The target is N-(5'-phosphoribosyl)anthranilate isomerase from Fructilactobacillus lindneri.

Target sequence: MTKIKICGLQTLADVKKCNAIEPDLVGFVFAKSPRQLNFRMAQALRNQLKSEIISVGVFVNTPIGKIQSLVQADIISQVQYYGKLTNEKINDLHQFDARVIQVVSNESEIKQAADAVMFDKSRGRGLIPDHFNVPQTTKSTYLSGGITTKNVVKAIQETHPDVVDVSSGSETNGEKDFTKMQRLTNLVHKFKEKNNEY

Starting nanobody, numbered sequentially along the chain: QVQLVETGGGLVQAGGSLRLSCAASGNTSGIGPMGWYRQAPGKQRELVAAISSAGRPFYADSVQGRFTISRDNAKNAVYLQMNSLTPEDTAVYFCNARDWGSGSSVILKYYWGQGTQVTVSS

Predicted complex (target, then binder):
């Protein structure tokens, strides 16, 4: 059963929407971007978020020690990492009981220690691709990049990911849109494996 | 599923000490970090201390140096030694465990105890 991650929460209003909709995961961005949070902002958001909703931290080439402090404070439990990773760095994060989602462009980049892999053709920019694909792997898969209410079912059908990740596709005018968030979550949670039902 | 049972709360005078204990039972093979949260009346629940499965502790600034967290992985138990207590430490203390489940990297479950009252009189 495919799960949904809604990424780029910035405000308590966003958290209240997530508490009502109950996506499986949310994303807090710590990399430089319009959605960037610091430690205190993310802590305030996590404190108001339902405990059953998994919080994922998003990082670009971030020093492991900074990530560890966020994990230890229970602000995040999973690490979505853009940039070079080694099995050693991943194992360091495991010492704090974090799970690591390695962002990759191909199968050869996948580290044995990674807990999951994310494929993001938009490279974090939210551009809509013509087709979705993922390289072959036995690890849990996250699909990201240009996912919207209009294409999420196609994305699941084409790639069969464990998680679909949505950021800008859940927004209107740069703000989290409750109607889009709810529709995305409903489409993902109600998705059935495609069958010929003739 | 996992059940958490706290013990050790109670009434203590300022400057005193208490030791909280929490034991996990049930299917505990996937438990990672364990810890303690507290909630005072009218306030949000806040993290007090946590400890990873590898024994790496974390403390909130407000308790650093006064509280010590430890765990016994063989017993799936976590302990909080609370020294130099002040009335500001008065709260319900909740044990917490996070569990990835056997064989899953996309499922995380949070388990909470029922809570134990700690009251520090002036």
């Amino acid at each position: 059963m495919t799960k949904i991650k809604i990424c780029g929460l910035q405000t308590l209003a966003d958290v209240k929407k997530c508490n009502a909709i109950e996506p499986d995961l949310v994303g807090f961005v710590f990399a430089k971007s319009p959605r960037q949070l610091n430690f205190r902002m993310a802590q305030a958001l996590r404190n108001q978020l339902k405990s059953e909703i998994i919080s994922v931290g998003v990082f670009v080439n971030t020093p492991i020690g900074k990530i560890q402090s966020l994990v230890q404070a229970d602000i995040i439990s999973q690490v979505q990492y853009y940039g070079k990773l080694t099995n050693e760095k991943i194992n360091d994060l495991h010492q704090f009981d974090a799970r690591v989602i390695q962002v990759v462009s191909n199968e050869s980049e996948i580290k044995q220690a990674a807990d999951a892999v994310m494929f993001d053709k938009s490279r974090g920019r939210g551009l809509i691709p013509d087709h979705f694909n993922v390289p072959q792997t036995t690890k849990s898969t996250y699909l990201s990049g240009g996912i919207t209410t209009k294409n999420v079912v196609k994305a699941i059908q084409e790639t069969h990911p464990d998680v679909v990740d949505v950021s800008s596709g859940s927004e209107t005018n740069g703000e989290k849109d409750f109607t889009k968030m709810q529709r995305l979550t409903n489409l993902v949670h109600k998705f059935k494996e495609k069958n010929n039902e003739y | 599923q996992v059940q958490l049972v706290e013990t050790g709360g109670g009434l203590v005078q300022a400057g005193g000490s208490l030791r909280l204990s929490c034991a996990a039972s049930g299917n505990t093979s996937g438990i990672g970090p364990m810890g303690w949260y507290r909630q005072a009346p009218g306030k949000q629940r806040e993290l007090v201390a946590a400890i990873s499965s590898a024994g790496r502790p974390f403390y909130a600034d407000s308790v650093q140096g006064r509280f010590t967290i430890s765990r016994d992985n063989a017993k799936n138990a976590v302990y909080l030694q609370m020294n130099s207590l002040t009335p500001e430490d008065t709260a319900v203390y909740f044990c917490n465990a996070r569990d990835w489940g056997s064989g899953s990297s996309v499922i995380l479950k949070y388990y909470w105890g029922q809570g134990t009252q700690v009251t520090v009189s002036s």

All structures and binding outcomes here are computational estimates, and none has been measured.

Is the S102G/S104G/Y110R variant predicted to bind more strongly than the starting design? All three mutations are in the binder's CDR3, where neither serine has a steady contact, while Y110 rests against target S51 and D74 and hydrogen-bonds to D74.

Yes, it is predicted to be stronger, and it becomes the best design so far. R110 forms a salt bridge with target D74 and a hydrogen bond to the S51 backbone, though it lies near the target's positive R46. The binder's backbone gains hydrogen bonds from G104 to target S140, and from G101 and S105 to target R99. Charge pairing or a more pliable loop could be responsible.

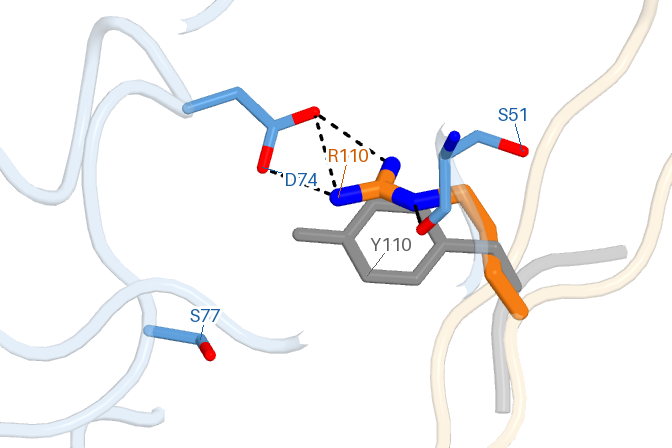
Y110R beside target S51, D74 and S77, with the old side chain gray, the new one orange and target residues blue. Throughout, dashed lines are the polar contacts of just the one model drawn; some don't hold up in repeat predictions, and the text doesn't count them.

Which way does binding move with R56F/R110T? In CDR2, R56 lies against target F96, and R110 holds the salt bridge just described.

Upward: predicted binding improves, and both mutations are carried forward. F56 covers target Q95 as well as F96, while T110 gives up the salt bridge and only grazes S51. An aromatic ring may suit this helical patch, or removing a positive charge near target R46 may help, although binder R98 now sits close to it instead.

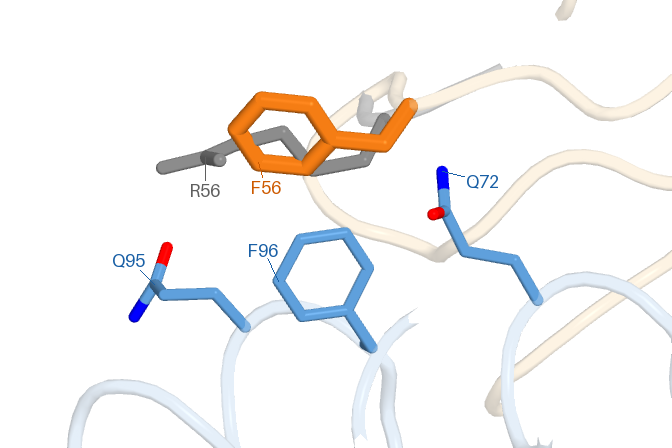
R56F with target Q72, Q95 and F96.

Does A50L/F58M make binding tighter, looser or the same? Both positions are in CDR2, where A50 scarcely reaches target Q72 and F58 packs against the helical residues Q72 and A73.

Much looser, by prediction, so both mutations are dropped. L50 reaches target D74 and M58 keeps the old partners, but framework L47 loses its contact with target A73. The larger leucine may crowd this area, or methionine may be a poor substitute for a flat ring.

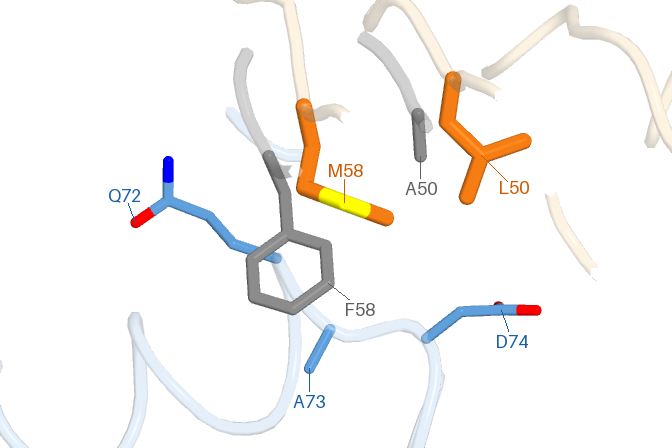
A50L/F58M with target Q72, A73 and D74.

Is P33G/S52T a stronger binder than the best design so far? P33 in CDR1 leans on target D97, while S52 in CDR2 hydrogen-bonds to the backbone of target Q95 and touches F96.

No, it is predicted to be far weaker and is set aside. G33 makes a backbone hydrogen bond to D97, and T52 still touches F96, but the bond to Q95 disappears, as does binder A54's contact with Q95. Lost proline rigidity and threonine's extra methyl group are both plausible causes.

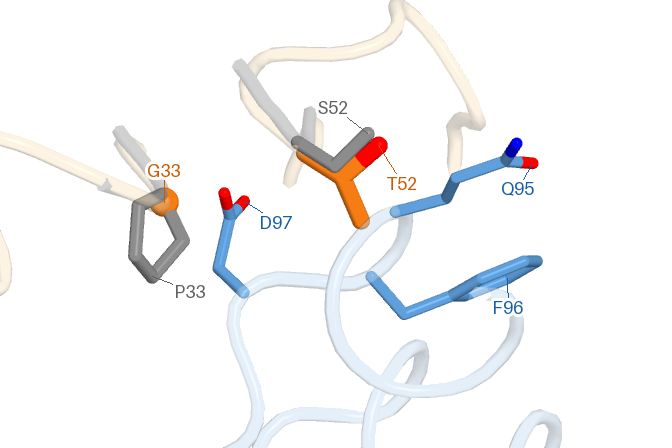
P33G/S52T with target Q95, F96 and D97.

In which direction does F58L/G104F/T110F shift binding? F58 sits on target Q72 and A73, G104 just brushes target D115 and S140, and T110 is in marginal contact with target S51.

Sharply downward in the prediction, and the variant is discarded. It cannot be placed reliably on the target, so there are no new contacts to explain the result. Removing one ring and adding others to CDR3 might each disturb the fit.

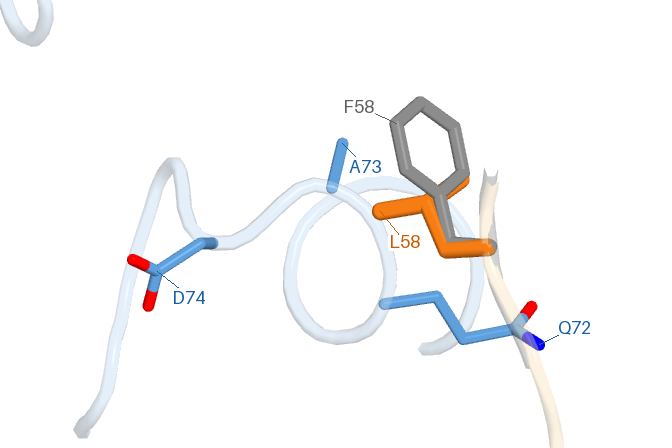
F58L overlaid on the earlier design's pose, with target Q72, A73 and D74.

What is the verdict on F56G/G104S: tighter, looser or the same? F56 lies against target Q95 and F96, and G104 has only glancing contact with target D115 and S140.

Predicted binding is about the same, so the best design so far keeps F56 and G104. G56 hardly touches target Q72, and S104 skims S140. Unless the mutations offset each other, the ring at 56 contributes little, which suggests that the gain from R56F/R110T owed more to removing one or both arginines.

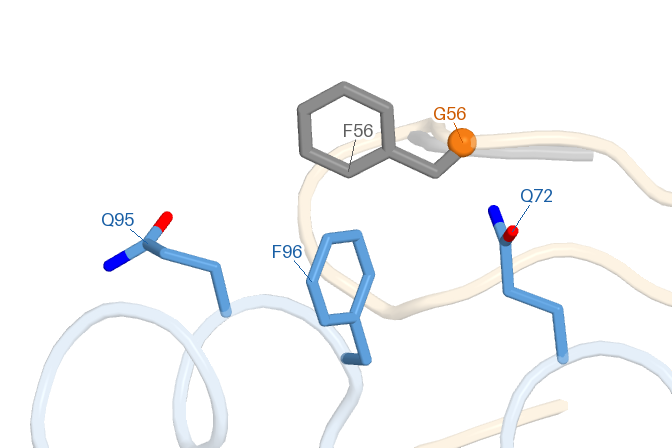
F56G with target Q72, Q95 and F96.

Does S52D/L108V bind more strongly than the best design so far? S52 bonds to the target's Q95 backbone beside F96, and L108 in CDR3 meets I54 on a target strand.

No, the prediction is far weaker, with no dependable binding pose, and neither mutation is kept. Aspartate normally cannot donate a hydrogen bond as serine can, and would put a charge beside F96. The shorter valine might also fall short of I54.

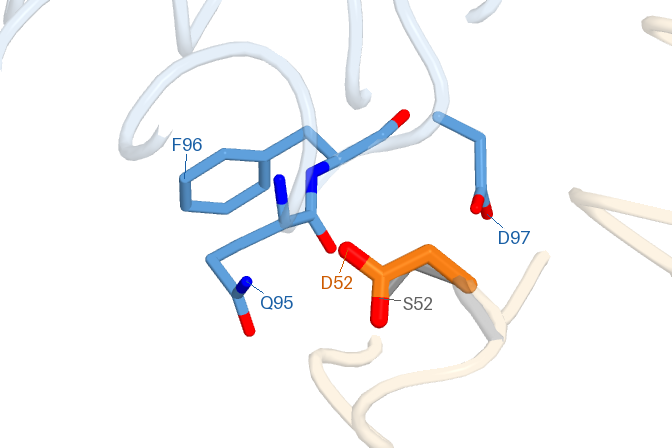
S52D overlaid on the earlier design's pose, with target Q95, F96 and D97.

Does F56I alone move binding up or down? It replaces the ring resting on target Q95 and F96 with a branched aliphatic side chain.

Neither: computed binding is essentially unchanged, and F56 stays. I56 touches the same residues, so this position appears not to need an aromatic ring.

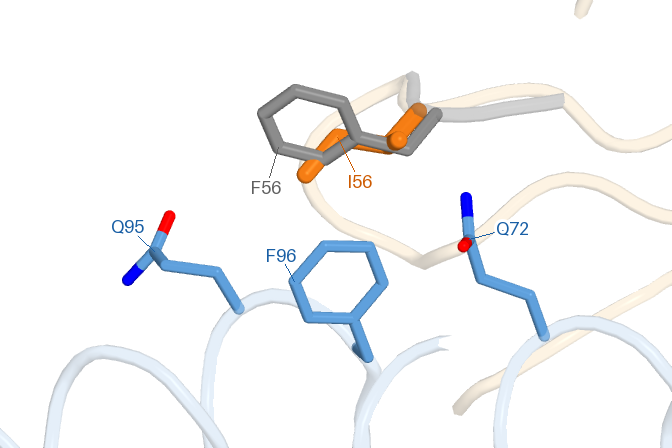
F56I with target Q72, Q95 and F96.

Is binding tighter, looser or the same with G32F/S52R/A54S? G32 in CDR1 barely reaches target D97, S52 contacts target Q95 and F96, and A54 in CDR2 rests on Q95.

Far looser, as modelled, and the variant is rejected. No trustworthy pose emerges. Arginine may be too large for the space that serine occupies, though either of the other mutations could contribute.

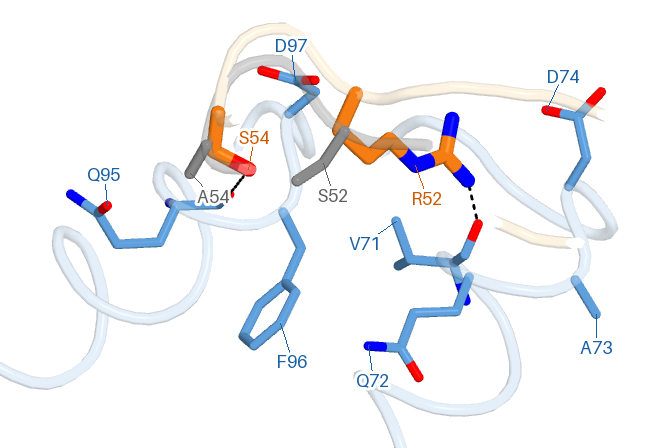
S52R/A54S with target residues including Q72, Q95, F96 and D97.

Is S52H/F56L stronger than the best design so far? Both original residues touch target F96, with S52 bonding to the Q95 backbone and F56 packing against Q95.

No, it is expected to bind far more weakly and is not kept. The model finds no convincing placement. Since position 56 accepts isoleucine, and apparently glycine, the bulky histidine at 52 is the likelier cause.

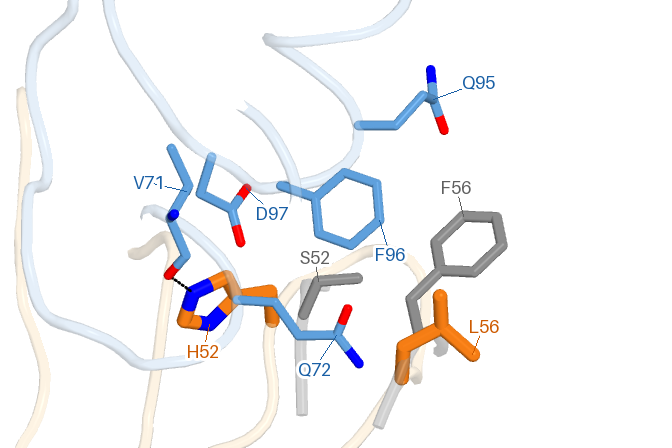
S52H/F56L with target V71, Q72, Q95, F96 and D97.

Which way does G32V/F58R/T110A take binding? G32 and T110 lightly touch target D97 and S51 respectively, while F58 lies on target Q72 and A73.

Downward: predicted binding deteriorates greatly, and the mutations are dropped. The pose is too uncertain to read contacts from. A charged arginine may suit the surface around A73 poorly, but this trial does not isolate it.

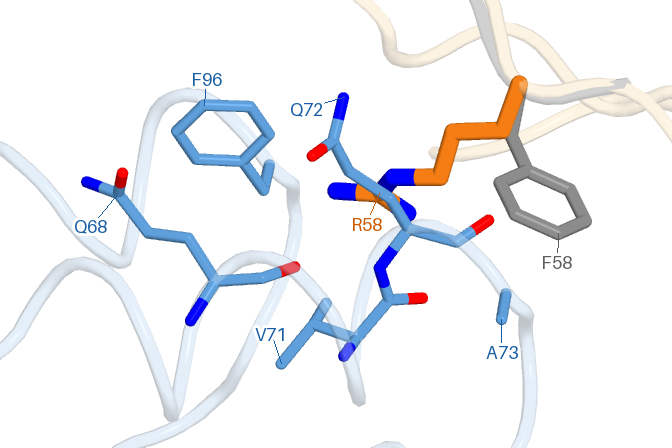
F58R overlaid on the earlier design's pose, with target residues including Q68, Q72 and A73.

Does F58P alone give tighter, looser or the same binding? It puts proline in place of the phenylalanine covering target Q72 and A73.

Much looser in the prediction, with no reliable pose, so F58 remains. Here the loss belongs to position 58, although proline may distort the binder's backbone as well as remove the aromatic surface.

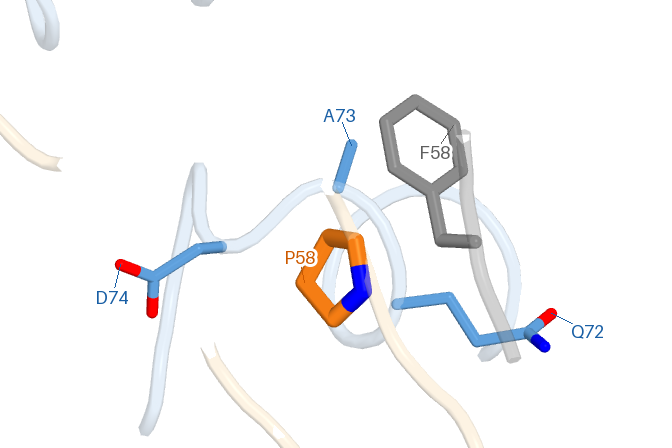
F58P with target Q72, A73 and D74.

Is V106I a stronger binder than the best design so far? V106 in CDR3 rests against Y142 on a target strand.

Yes, it is predicted to be stronger, and the mutation is carried forward. I106 keeps Y142, adds packing against target D115 and S140, and makes a backbone hydrogen bond to target Q78. The extra carbon probably fills this space better and may settle the loop where its backbone can bond.

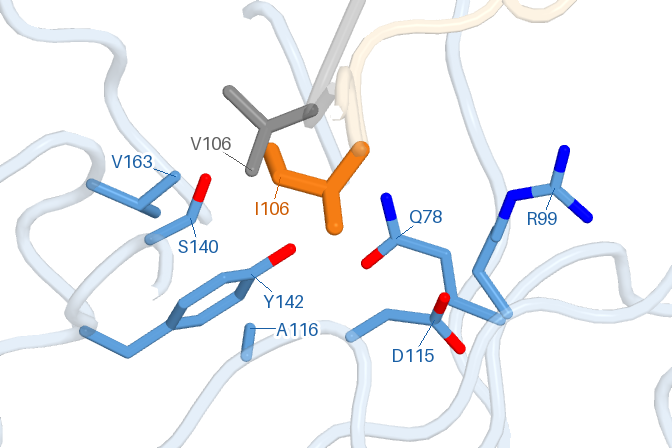
V106I with target residues including Q78, D115, S140 and Y142.

In which direction does binding change with N96D/W100V/T110W? In CDR3, N96 grazes target D74, and W100 spreads over target S77, Q78 and R99 while bonding to the D97 backbone. In the best design so far, T110 touches target S51 and bonds to its backbone.

Steeply downward, as computed, and the variant is discarded. D96 puts a negative charge near target D74, and binder R98 trades its salt bridge with D74 for a hydrogen bond to that residue's backbone. V100 makes only a backbone hydrogen bond to R99, while W110 lies against S51 and D74. Charge repulsion and the lost tryptophan packing are both likely costs.

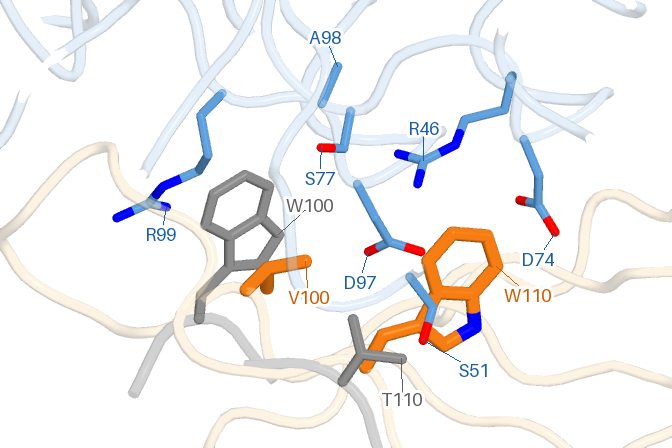
W100V/T110W with target residues including S51, D74, S77, D97 and R99.

Is S52A tighter, looser or the same? It removes the hydroxyl from the serine that bonds to the target's Q95 backbone and touches F96.

About the same, by prediction, and S52 is retained. A52 still touches F96 but makes no hydrogen bond. That bond therefore seems dispensable, and small size probably matters more: every variant with a larger residue here fares far worse, though each carries other mutations too.

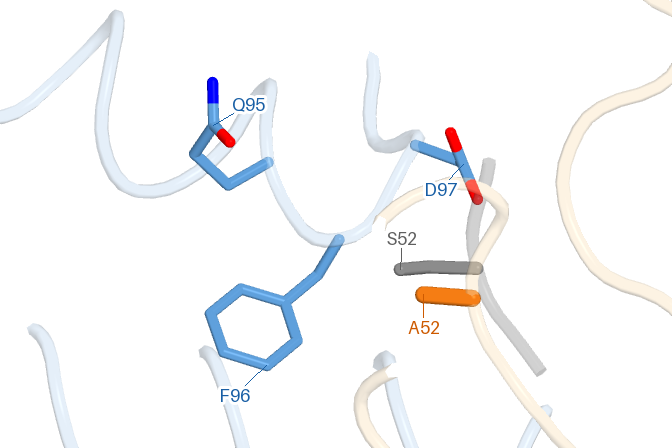
S52A with target Q95, F96 and D97.

The best design overall carries R56F/S102G/S104G/V106I/Y110T. It is predicted to bind far better than the starting design, with a confidently modelled interface.

Final sequence: QVQLVETGGGLVQAGGSLRLSCAASGNTSGIGPMGWYRQAPGKQRELVAAISSAGFPFYADSVQGRFTISRDNAKNAVYLQMNSLTPEDTAVYFCNARDWGGGGSIILKTYWGQGTQVTVSS

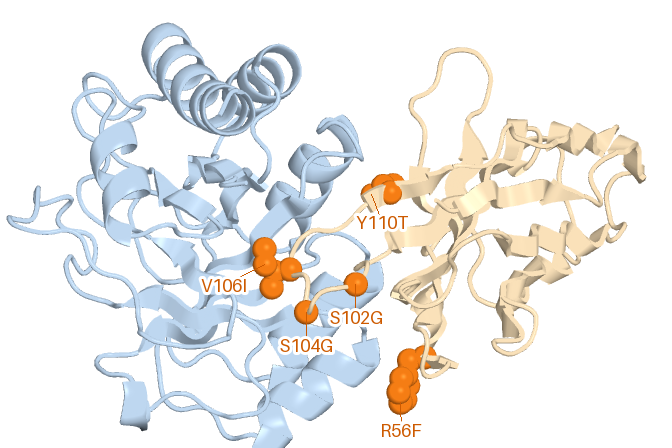
The final complex, with the target pale blue, the binder pale orange and side chains that differ from the start as orange spheres.

The predictions favor a binder whose CDR2 fits closely against target Q72, A73, Q95 and F96, with phenylalanine at 58 and a small serine or alanine at 52. Binder position 56 is permissive, with phenylalanine and isoleucine doing about equally well. Around these, binder P33 and S53 meet target D97, and framework Y37, Q44 and L47 meet target D74, Q48 and A73 respectively, though none is tested alone.

In CDR3, the predictions favor isoleucine over valine at 106, against target D115, S140 and Y142, which is the only gain traced to a single mutation. The favored design also keeps the broad ring of W100 over target S77, Q78 and R99, hydrophobic L108 on target I54, positive R98 paired with target D74, and a compact threonine at 110 beside target S51. On evidence mostly from combined mutations, the changes to avoid are extra bulk at binder positions 50 and 52, loss of the rings at 58 and 100, and a negative charge next to target D74.